# Shaping a minibinder's sheet against an MmyB-like domain

A tryptophan sits on a helix of the target, offering a broad aromatic ring on a surface otherwise rich in charged and polar side chains. That target is an MmyB-like transcription regulator ligand binding domain-containing protein from Actinomycetes, and its partner here was an 84-residue minibinder.

Target sequence: MHESLRWTLDAVTAGPAFVVNGRLDVLAANQLGRAFFSDLYEGGMKSPNLARFQFLDPAARRFYPDWDHIAGMTVDVLRTEAGRNPHDKDLHDLVGELSTRSDAFRTRWGAHNVTHHGTGIKRFHPPVVGDLTLAWEALALAAEPGLTLTIYTAEPGSPSEEGLSLLASWAATQEAATGSPLRPPPSPPD

Starting binder sequence: MVELTQELVDKINEAFEEAGIDFEIELDEFEESEYGYKSYYAEDGFVFVFEDDDTIIVLPLYNGESYEFEASKDDYDFEYIRRR

Predicted starting complex, target first:
Amino acid sequence: MHESLRWTLDAVTAGPAFVVNGRLDVLAANQLGRAFFSDLYEGGMKSPNLARFQFLDPAARRFYPDWDHIAGMTVDVLRTEAGRNPHDKDLHDLVGELSTRSDAFRTRWGAHNVTHHGTGIKRFHPPVVGDLTLAWEALALAAEPGLTLTIYTAEPGSPSEEGLSLLASWAATQEAATGSPLRPPPSPPD
Amino acid sequence: MVELTQELVDKINEAFEEAGIDFEIELDEFEESEYGYKSYYAEDGFVFVFEDDDTIIVLPLYNGESYEFEASKDDYDFEYIRRR
Repeated sequence: MHESLRWTLDAVTAGPAFVVNGRLDVLAANQLGRAFFSDLYEGGMKSPNLARFQFLDPAARRFYPDWDHIAGMTVDVLRTEAGRNPHDKDLHDLVGELSTRSDAFRTRWGAHNVTHHGTGIKRFHPPVVGDLTLAWEALALAAEPGLTLTIYTAEPGSPSEEGLSLLASWAATQEAATGSPLRPPPSPPD
Repeated sequence: MVELTQELVDKINEAFEEAGIDFEIELDEFEESEYGYKSYYAEDGFVFVFEDDDTIIVLPLYNGESYEFEASKDDYDFEYIRRR
């Protein structure tokens, strides 16, 4: 990943932004992205995976109110990648792990449903702030084939815009106070 | 961990042929995983084999298409599972 792409991520301040590969490894995130997806990072992993989070981490059921829809999208991304890179052993190892450890993944992997995405609306329940409804755009990176920049934004004037602003302020305060990588506070009990 | 025998491998290959999966697995080419499945890496696809209670589950990925086959441990009568 080019260093200038990191600078681009850091320039996005109003919404969570992530760079993912076709296996859904999260290669980079902006500050707001790390705060937004803090449950993804709490396992101590430095390069977390969205598919493992979706199907193997209990927090995903709370984080995604529309869990079943997101699960379908996740499988579709991995199936598309398998067609594009049929010899990618890391992808096949991921599919094997998920198929063995998650009935929900195995069932969807065999279902052959097709959905077309690149934009849409998603609901989230991140830590620190309440429910967010965000638009998302997935941008193919011409100089980095196979990498996608995903940016989440709130509708202007919506409660989700205020929620993102609060999360961003919290994230900036935490990093300024500690001098360490962002770590959100413990989530309230569910 | 699933135990692979020549009988099981032959039955899997028969199910693949019926489904139009144009490759064969061989008993001695499987790798073991830390997650309790066995994997077979072919030029044009992968196959995962594992056991869930009395069921043997076989998941080939061939030419970018995913498949699921299931059989009882007692008879190796594989069925192609279609999901929607």

A script made each variant by mutating the parent, meaning the best binder design up to that point. All structures and binding changes described here were computed, and none was measured.

## The second and fifth strands and the binder's loops

The first variant combined tyrosine 41 to methionine with serine 66 to proline. In the model, the pair appeared to leave the binder better at binding the target. The starting design had no reliable placement, whereas this one settled into position. Met41, on the second strand, lay against the target's His87, Lys89 and His92. Pro66, on the fifth, rested on the target's Arg79, Trp109 and Gly110, with a backbone hydrogen bond to its His112.

Proline restricts the backbone and stacks well on aromatic rings, which may have helped, though this comparison could not separate the mutations. The variant became the parent.

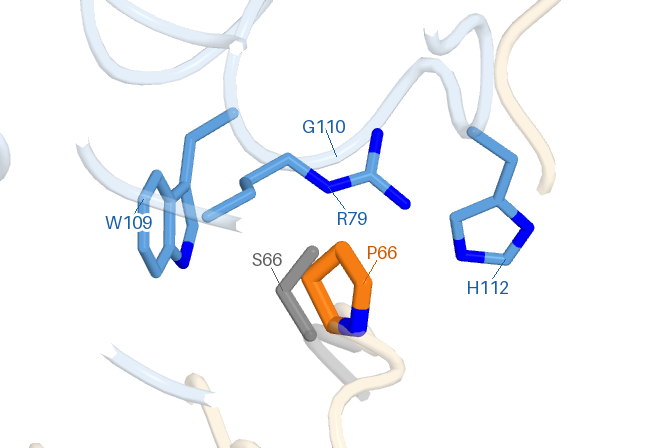
Serine 66 to proline beside target Arg79, Trp109, Gly110 and His112, with the old side chain gray, the new one orange and target residues blue. Dashes in these pictures mark polar contacts in a single prediction; some don't hold up in repeat predictions, and the text doesn't count them.

Taken alone, glutamate 43 to aspartate gave a variant predicted to bind about as tightly as the parent. This loop residue kept its backbone hydrogen bond to the target's His87, a contact that need not depend on side-chain length. The mutation was not retained.

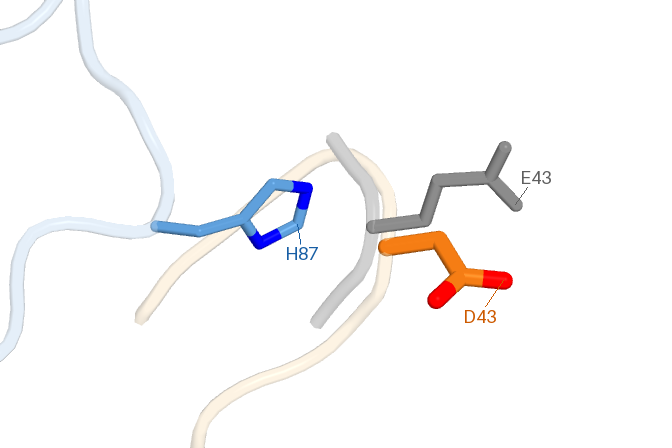
Glutamate 43 to aspartate beside target His87.

With arginine 84 to glutamate, the modelled binder held the target about as firmly. Its terminal residue gave up a backbone hydrogen bond to the target's Asn113 and only grazed Ala111. The tip of the chain apparently contributed little, and the parent stayed unchanged.

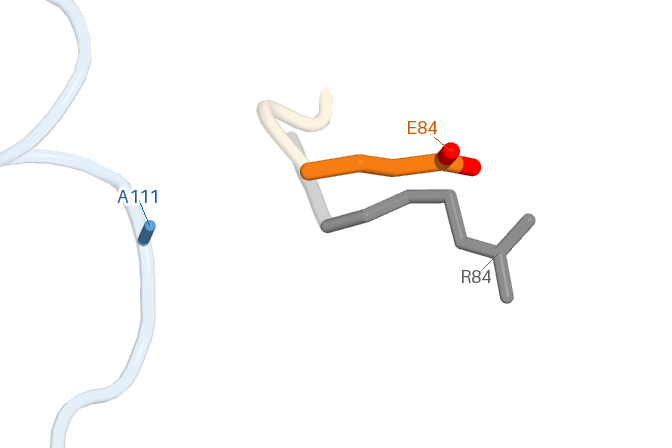
Arginine 84 to glutamate beside target Ala111.

## Across the face of the sheet

Under phenylalanine 48 to leucine and glutamate 68 to asparagine, predicted binding was preserved. On the third strand, leucine covered the target's His92, Val95 and Gly96 as the ring had. On the fifth, asparagine lost the salt bridge to the target's Arg106, merely brushing it and Gly110. Binder Glu65 also lost its bridge to target Arg79, while binder Phe50 gained contact with target Ser99. Either the changes offset each other or those bridges mattered little. Neither mutation was kept.

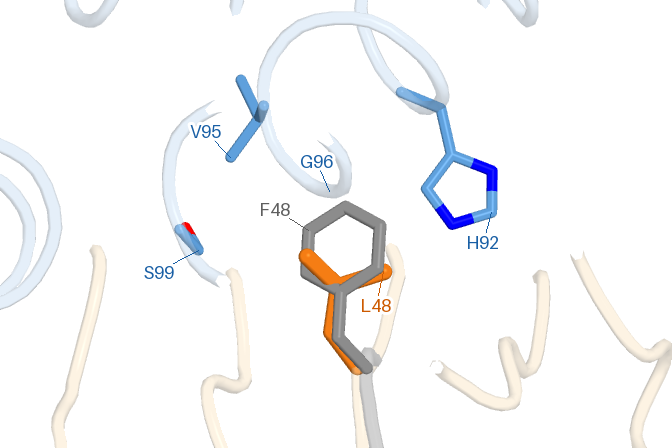
Phenylalanine 48 to leucine among target His92, Val95, Gly96 and Ser99.

Leucine 61 to lysine, together with proline 66 to glutamate, seemed to hurt predicted binding severely. Leu61, on the fourth strand, had touched the target's Ala82 and Trp109, and Pro66 had leaned on the same tryptophan. With both replaced, the binder could no longer be placed reliably. Two charged side chains probably suited this patch poorly, but either mutation might have done most of the damage. The variant was discarded.

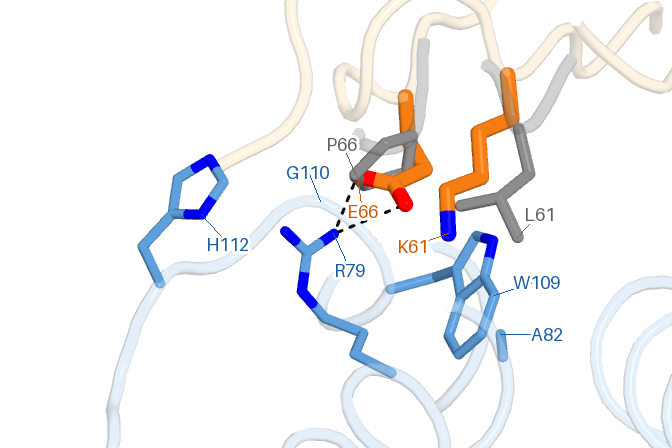
Proline 66 to glutamate and leucine 61 to lysine, with target Arg79, Ala82, Trp109, Gly110 and His112.

## Around the target's His87 loop and neighboring helices

In the model, alanine 42 to serine appeared to leave binding no better or worse. This second-strand position went from a backbone hydrogen bond with the target's His87 to a glancing contact. The added hydroxyl found no steady partner on the target, and alanine stayed.

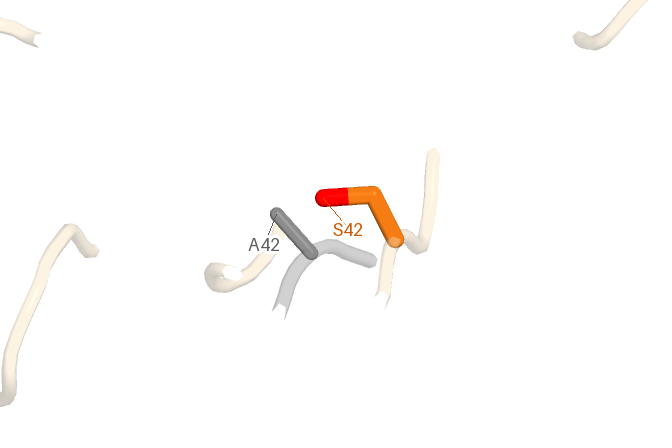
Alanine 42 to serine, with no target residue near enough to be drawn.

A variant pairing glutamate 43 to aspartate with tyrosine 80 to phenylalanine was expected to bind about as tightly as the parent. Asp43 again kept the backbone bond to the target's His87. Binder position 80, in a loop, made no lasting target contact with or without its hydroxyl. Neither change went forward.

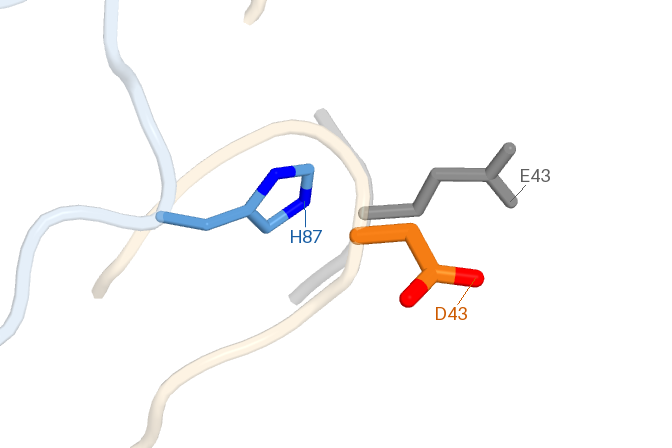
Glutamate 43 to aspartate in the paired variant, beside target His87.

With serine 39 to leucine and phenylalanine 46 to leucine, the modelled binder held the target less firmly. Ser39, on the second strand, had only skimmed the target's His92, while Phe46, on the third, had pressed against His92 and Val95. The variant had no dependable bound arrangement and was dropped. Lost aromatic surface at 46 or crowding at 39 could each explain the result.

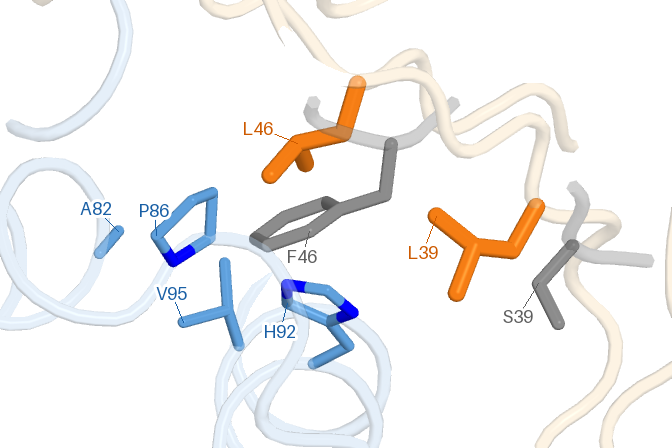
Phenylalanine 46 to leucine and serine 39 to leucine, with target Ala82, Pro86, His92 and Val95.

Computed binding was preserved under alanine 42 to leucine plus leucine 61 to aspartate. Leu42 lost the backbone bond to the target's His87 and scarcely reached it. Asp61 exchanged nonpolar contact with the target's Ala82 and Trp109 for a salt bridge to its Arg79. That arginine gained a backbone hydrogen bond with binder Gly64 but lost its bridge to binder Glu65, and Met41 slipped off target Lys89.

Position 61 could therefore accept a charge, perhaps because an acid complements Arg79 where the earlier lysine would not. The parent was retained.

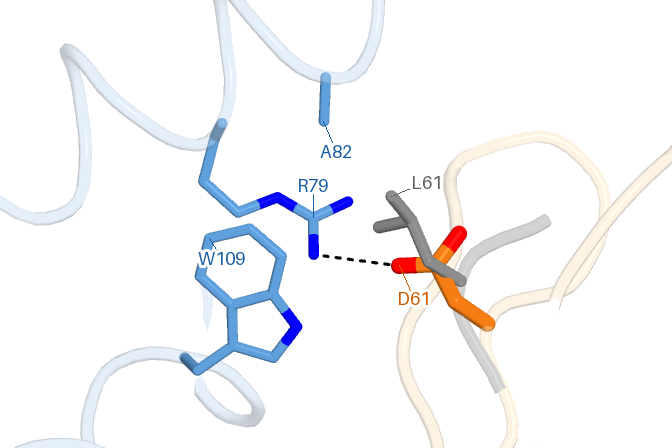
Leucine 61 to aspartate near target Arg79, Ala82 and Trp109.

Glutamate 31 to aspartate seemed not to matter for predicted binding. Shortening this first-strand side chain broke its salt bridge to the target's Lys89 and left no steady contact. Salt bridges often add little where water competes for both partners, as may have happened here. Glutamate remained.

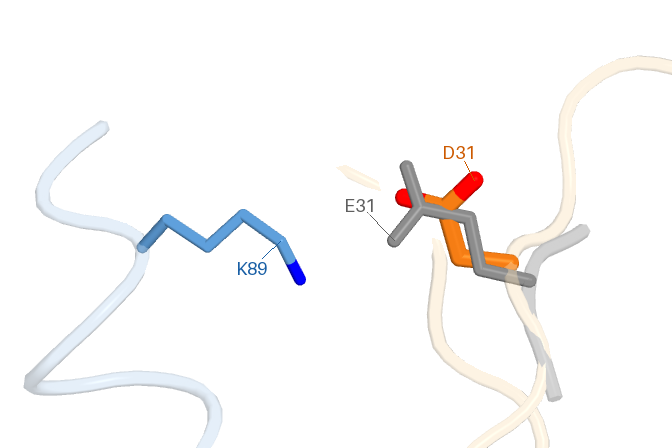
Glutamate 31 to aspartate near target Lys89.

The reversion of methionine 41 to tyrosine appeared to leave the modelled binder no better or worse. Tyrosine kept contact with the target's Lys89 and traded its His87 and His92 for a hydrogen bond to its Asp93. This variant differed from the start only by Pro66, which pointed to the proline as the main source of the first gain. Met41 stayed in the parent.

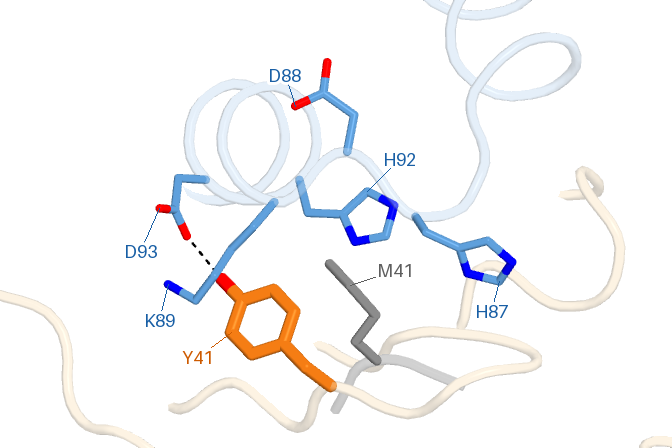
Methionine 41 to tyrosine among target His87, Asp88, Lys89, His92 and Asp93.

## Along the target's helix from Leu91 to Arg101

Taken together, phenylalanine 50 to leucine and isoleucine 57 to valine were predicted to bind about as tightly as the parent. Position 50, on the third strand, shifted from the target's Thr100 to its Ser99. Position 57, on the fourth, still lay against target Arg106. Smaller nonpolar side chains seemed adequate at both places, but neither was adopted.

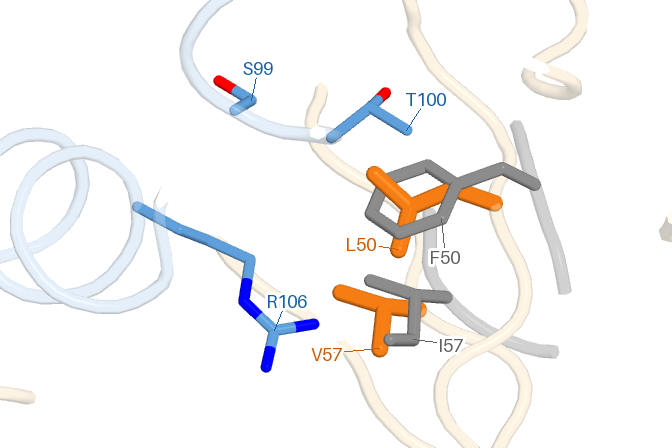
Phenylalanine 50 to leucine and isoleucine 57 to valine, with target Ser99, Thr100 and Arg106.

With phenylalanine 46 to tryptophan, the modelled binder held the target far more firmly. The larger ring kept the contacts with the target's His92 and Val95 and also reached its Leu91. It probably filled nonpolar space that phenylalanine had left open. That reading also fits the earlier loss with the smaller leucine, although that variant carried a second mutation. The Trp46 variant became the parent.

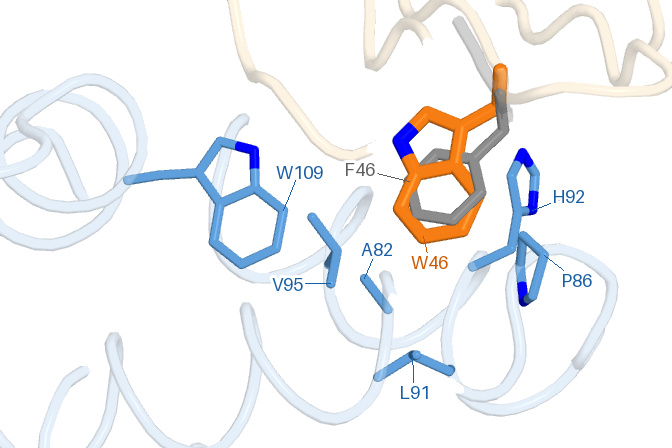
Phenylalanine 46 to tryptophan among target Ala82, Pro86, Leu91, His92, Val95 and Trp109.

Predicted binding was preserved under tyrosine 35 to histidine. In this binder loop, tyrosine had spanned the target's Glu97 and Arg101, while the smaller ring met only Glu97. The arginine contact seemed dispensable, but the change brought no gain and was set aside.

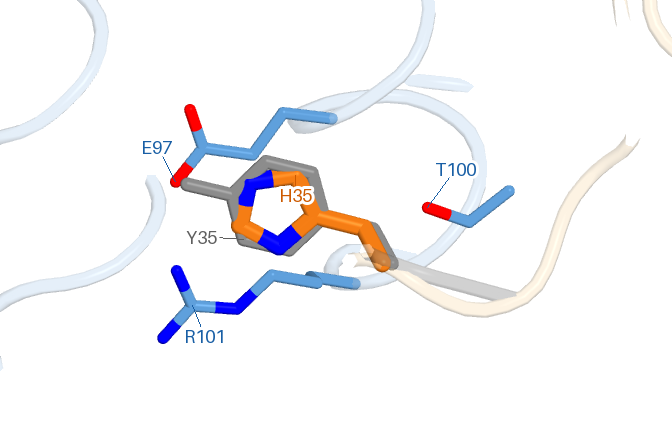
Tyrosine 35 to histidine near target Glu97, Thr100 and Arg101.

Tyrosine 37 to asparagine seemed to help computed binding. On the second strand, tyrosine had rested against the target's Gly96 and Thr100. Asparagine instead formed hydrogen bonds to the backbone of Gly96 and to Thr100, and binder Trp46 gained contact with target Ala82. Glycine leaves a helix backbone accessible, so a short amide may have suited this spot and let the sheet settle closer. The mutation was carried forward.

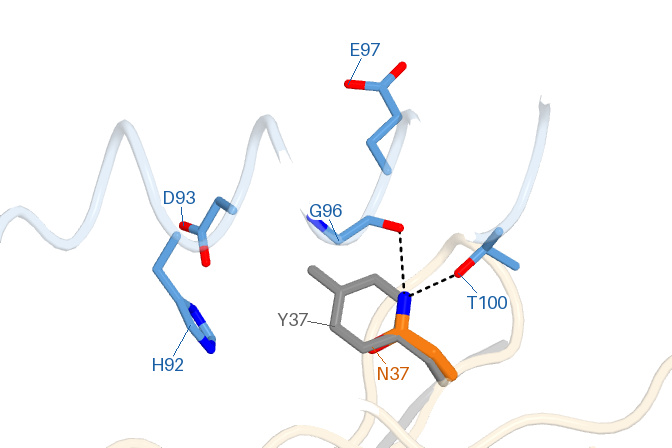
Tyrosine 37 to asparagine beside target His92, Asp93, Gly96, Glu97 and Thr100.

## The target's Arg106, His87 and Asp103

In the model, isoleucine 57 to glutamine appeared to leave the binder worse at binding. Isoleucine had lain along the target's Arg106, which glutamine hardly reached. Binder Glu70 lost its salt bridge to that arginine while binder Asp52 gained one, and Trp46 lost touch with target Ala82. Since valine had been tolerated, a branched nonpolar side chain here probably supported the arginine's aliphatic stem. Isoleucine was kept.

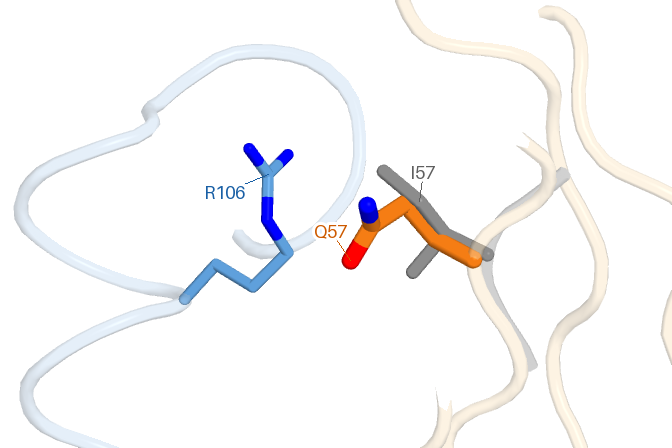
Isoleucine 57 to glutamine beside target Arg106.

Tried alone on this parent, glutamate 43 to aspartate gave a variant again expected to bind about as tightly. Glutamate now nestled against the target's His87 as well as making the backbone bond, and aspartate kept only the bond. The extra contact apparently counted for little, and the parent stood.

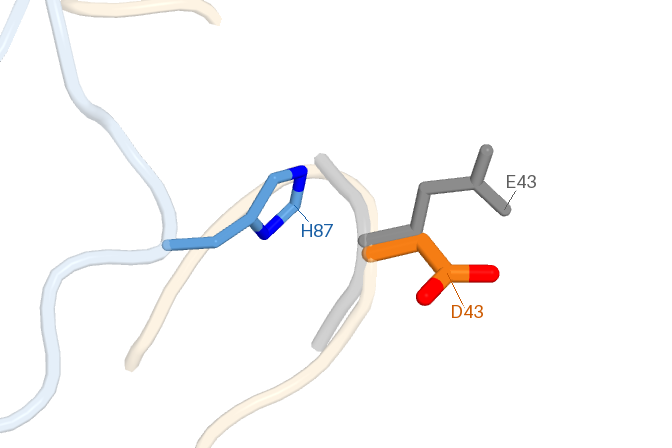
Glutamate 43 to aspartate next to target His87.

With aspartate 52 to lysine, the modelled binder held the target more firmly. This third-strand aspartate had sat close to the target's Asp103, and lysine turned that pairing of like charges into a salt bridge. Replacing repulsion with attraction probably explained the gain, which came even as binder Glu43 stopped resting against target His87. The mutation was retained.

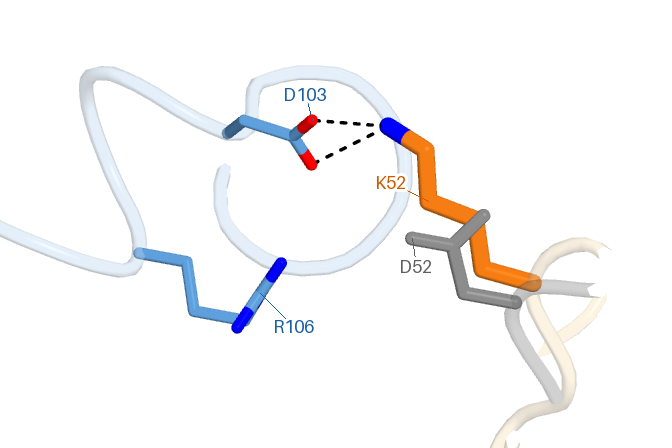
Aspartate 52 to lysine near target Asp103 and Arg106.

## The whole interface

That variant was the best overall, with far better predicted binding than the start. It carried tyrosine 37 to asparagine, tyrosine 41 to methionine, phenylalanine 46 to tryptophan, aspartate 52 to lysine and serine 66 to proline.

Final binder sequence: MVELTQELVDKINEAFEEAGIDFEIELDEFEESEYGNKSYMAEDGWVFVFEKDDTIIVLPLYNGEPYEFEASKDDYDFEYIRRR

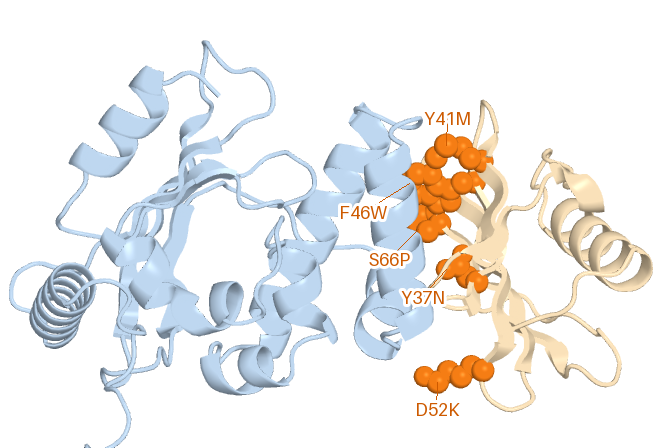
The final complex, with the target pale blue, the binder pale orange and side chains that differ from the start as orange spheres.

The predictions favored a binder anchored by tryptophan at 46, against the target's Ala82, Leu91, His92 and Val95, and proline at 66, against its Arg79, Trp109 and Gly110. They also favored a short hydrogen-bonding side chain at binder position 37, facing target Gly96 and Thr100, and a positive charge at 52, opposite target Asp103. The target's Arg106 was best met by a branched nonpolar residue at 57, with binder Leu59, Glu68 and Glu70 around it.

The model was more permissive at binder positions 31, 35, 41, 42, 43, 80 and 84, and accepted leucine at 48 and 50 in paired variants. It disfavored glutamine at 57 and an acid facing the target's Asp103. It also weighed against two combinations whose members were never tested alone: leucines at 39 and 46, and, most strongly, lysine at 61 with glutamate at 66 beside the target's tryptophan.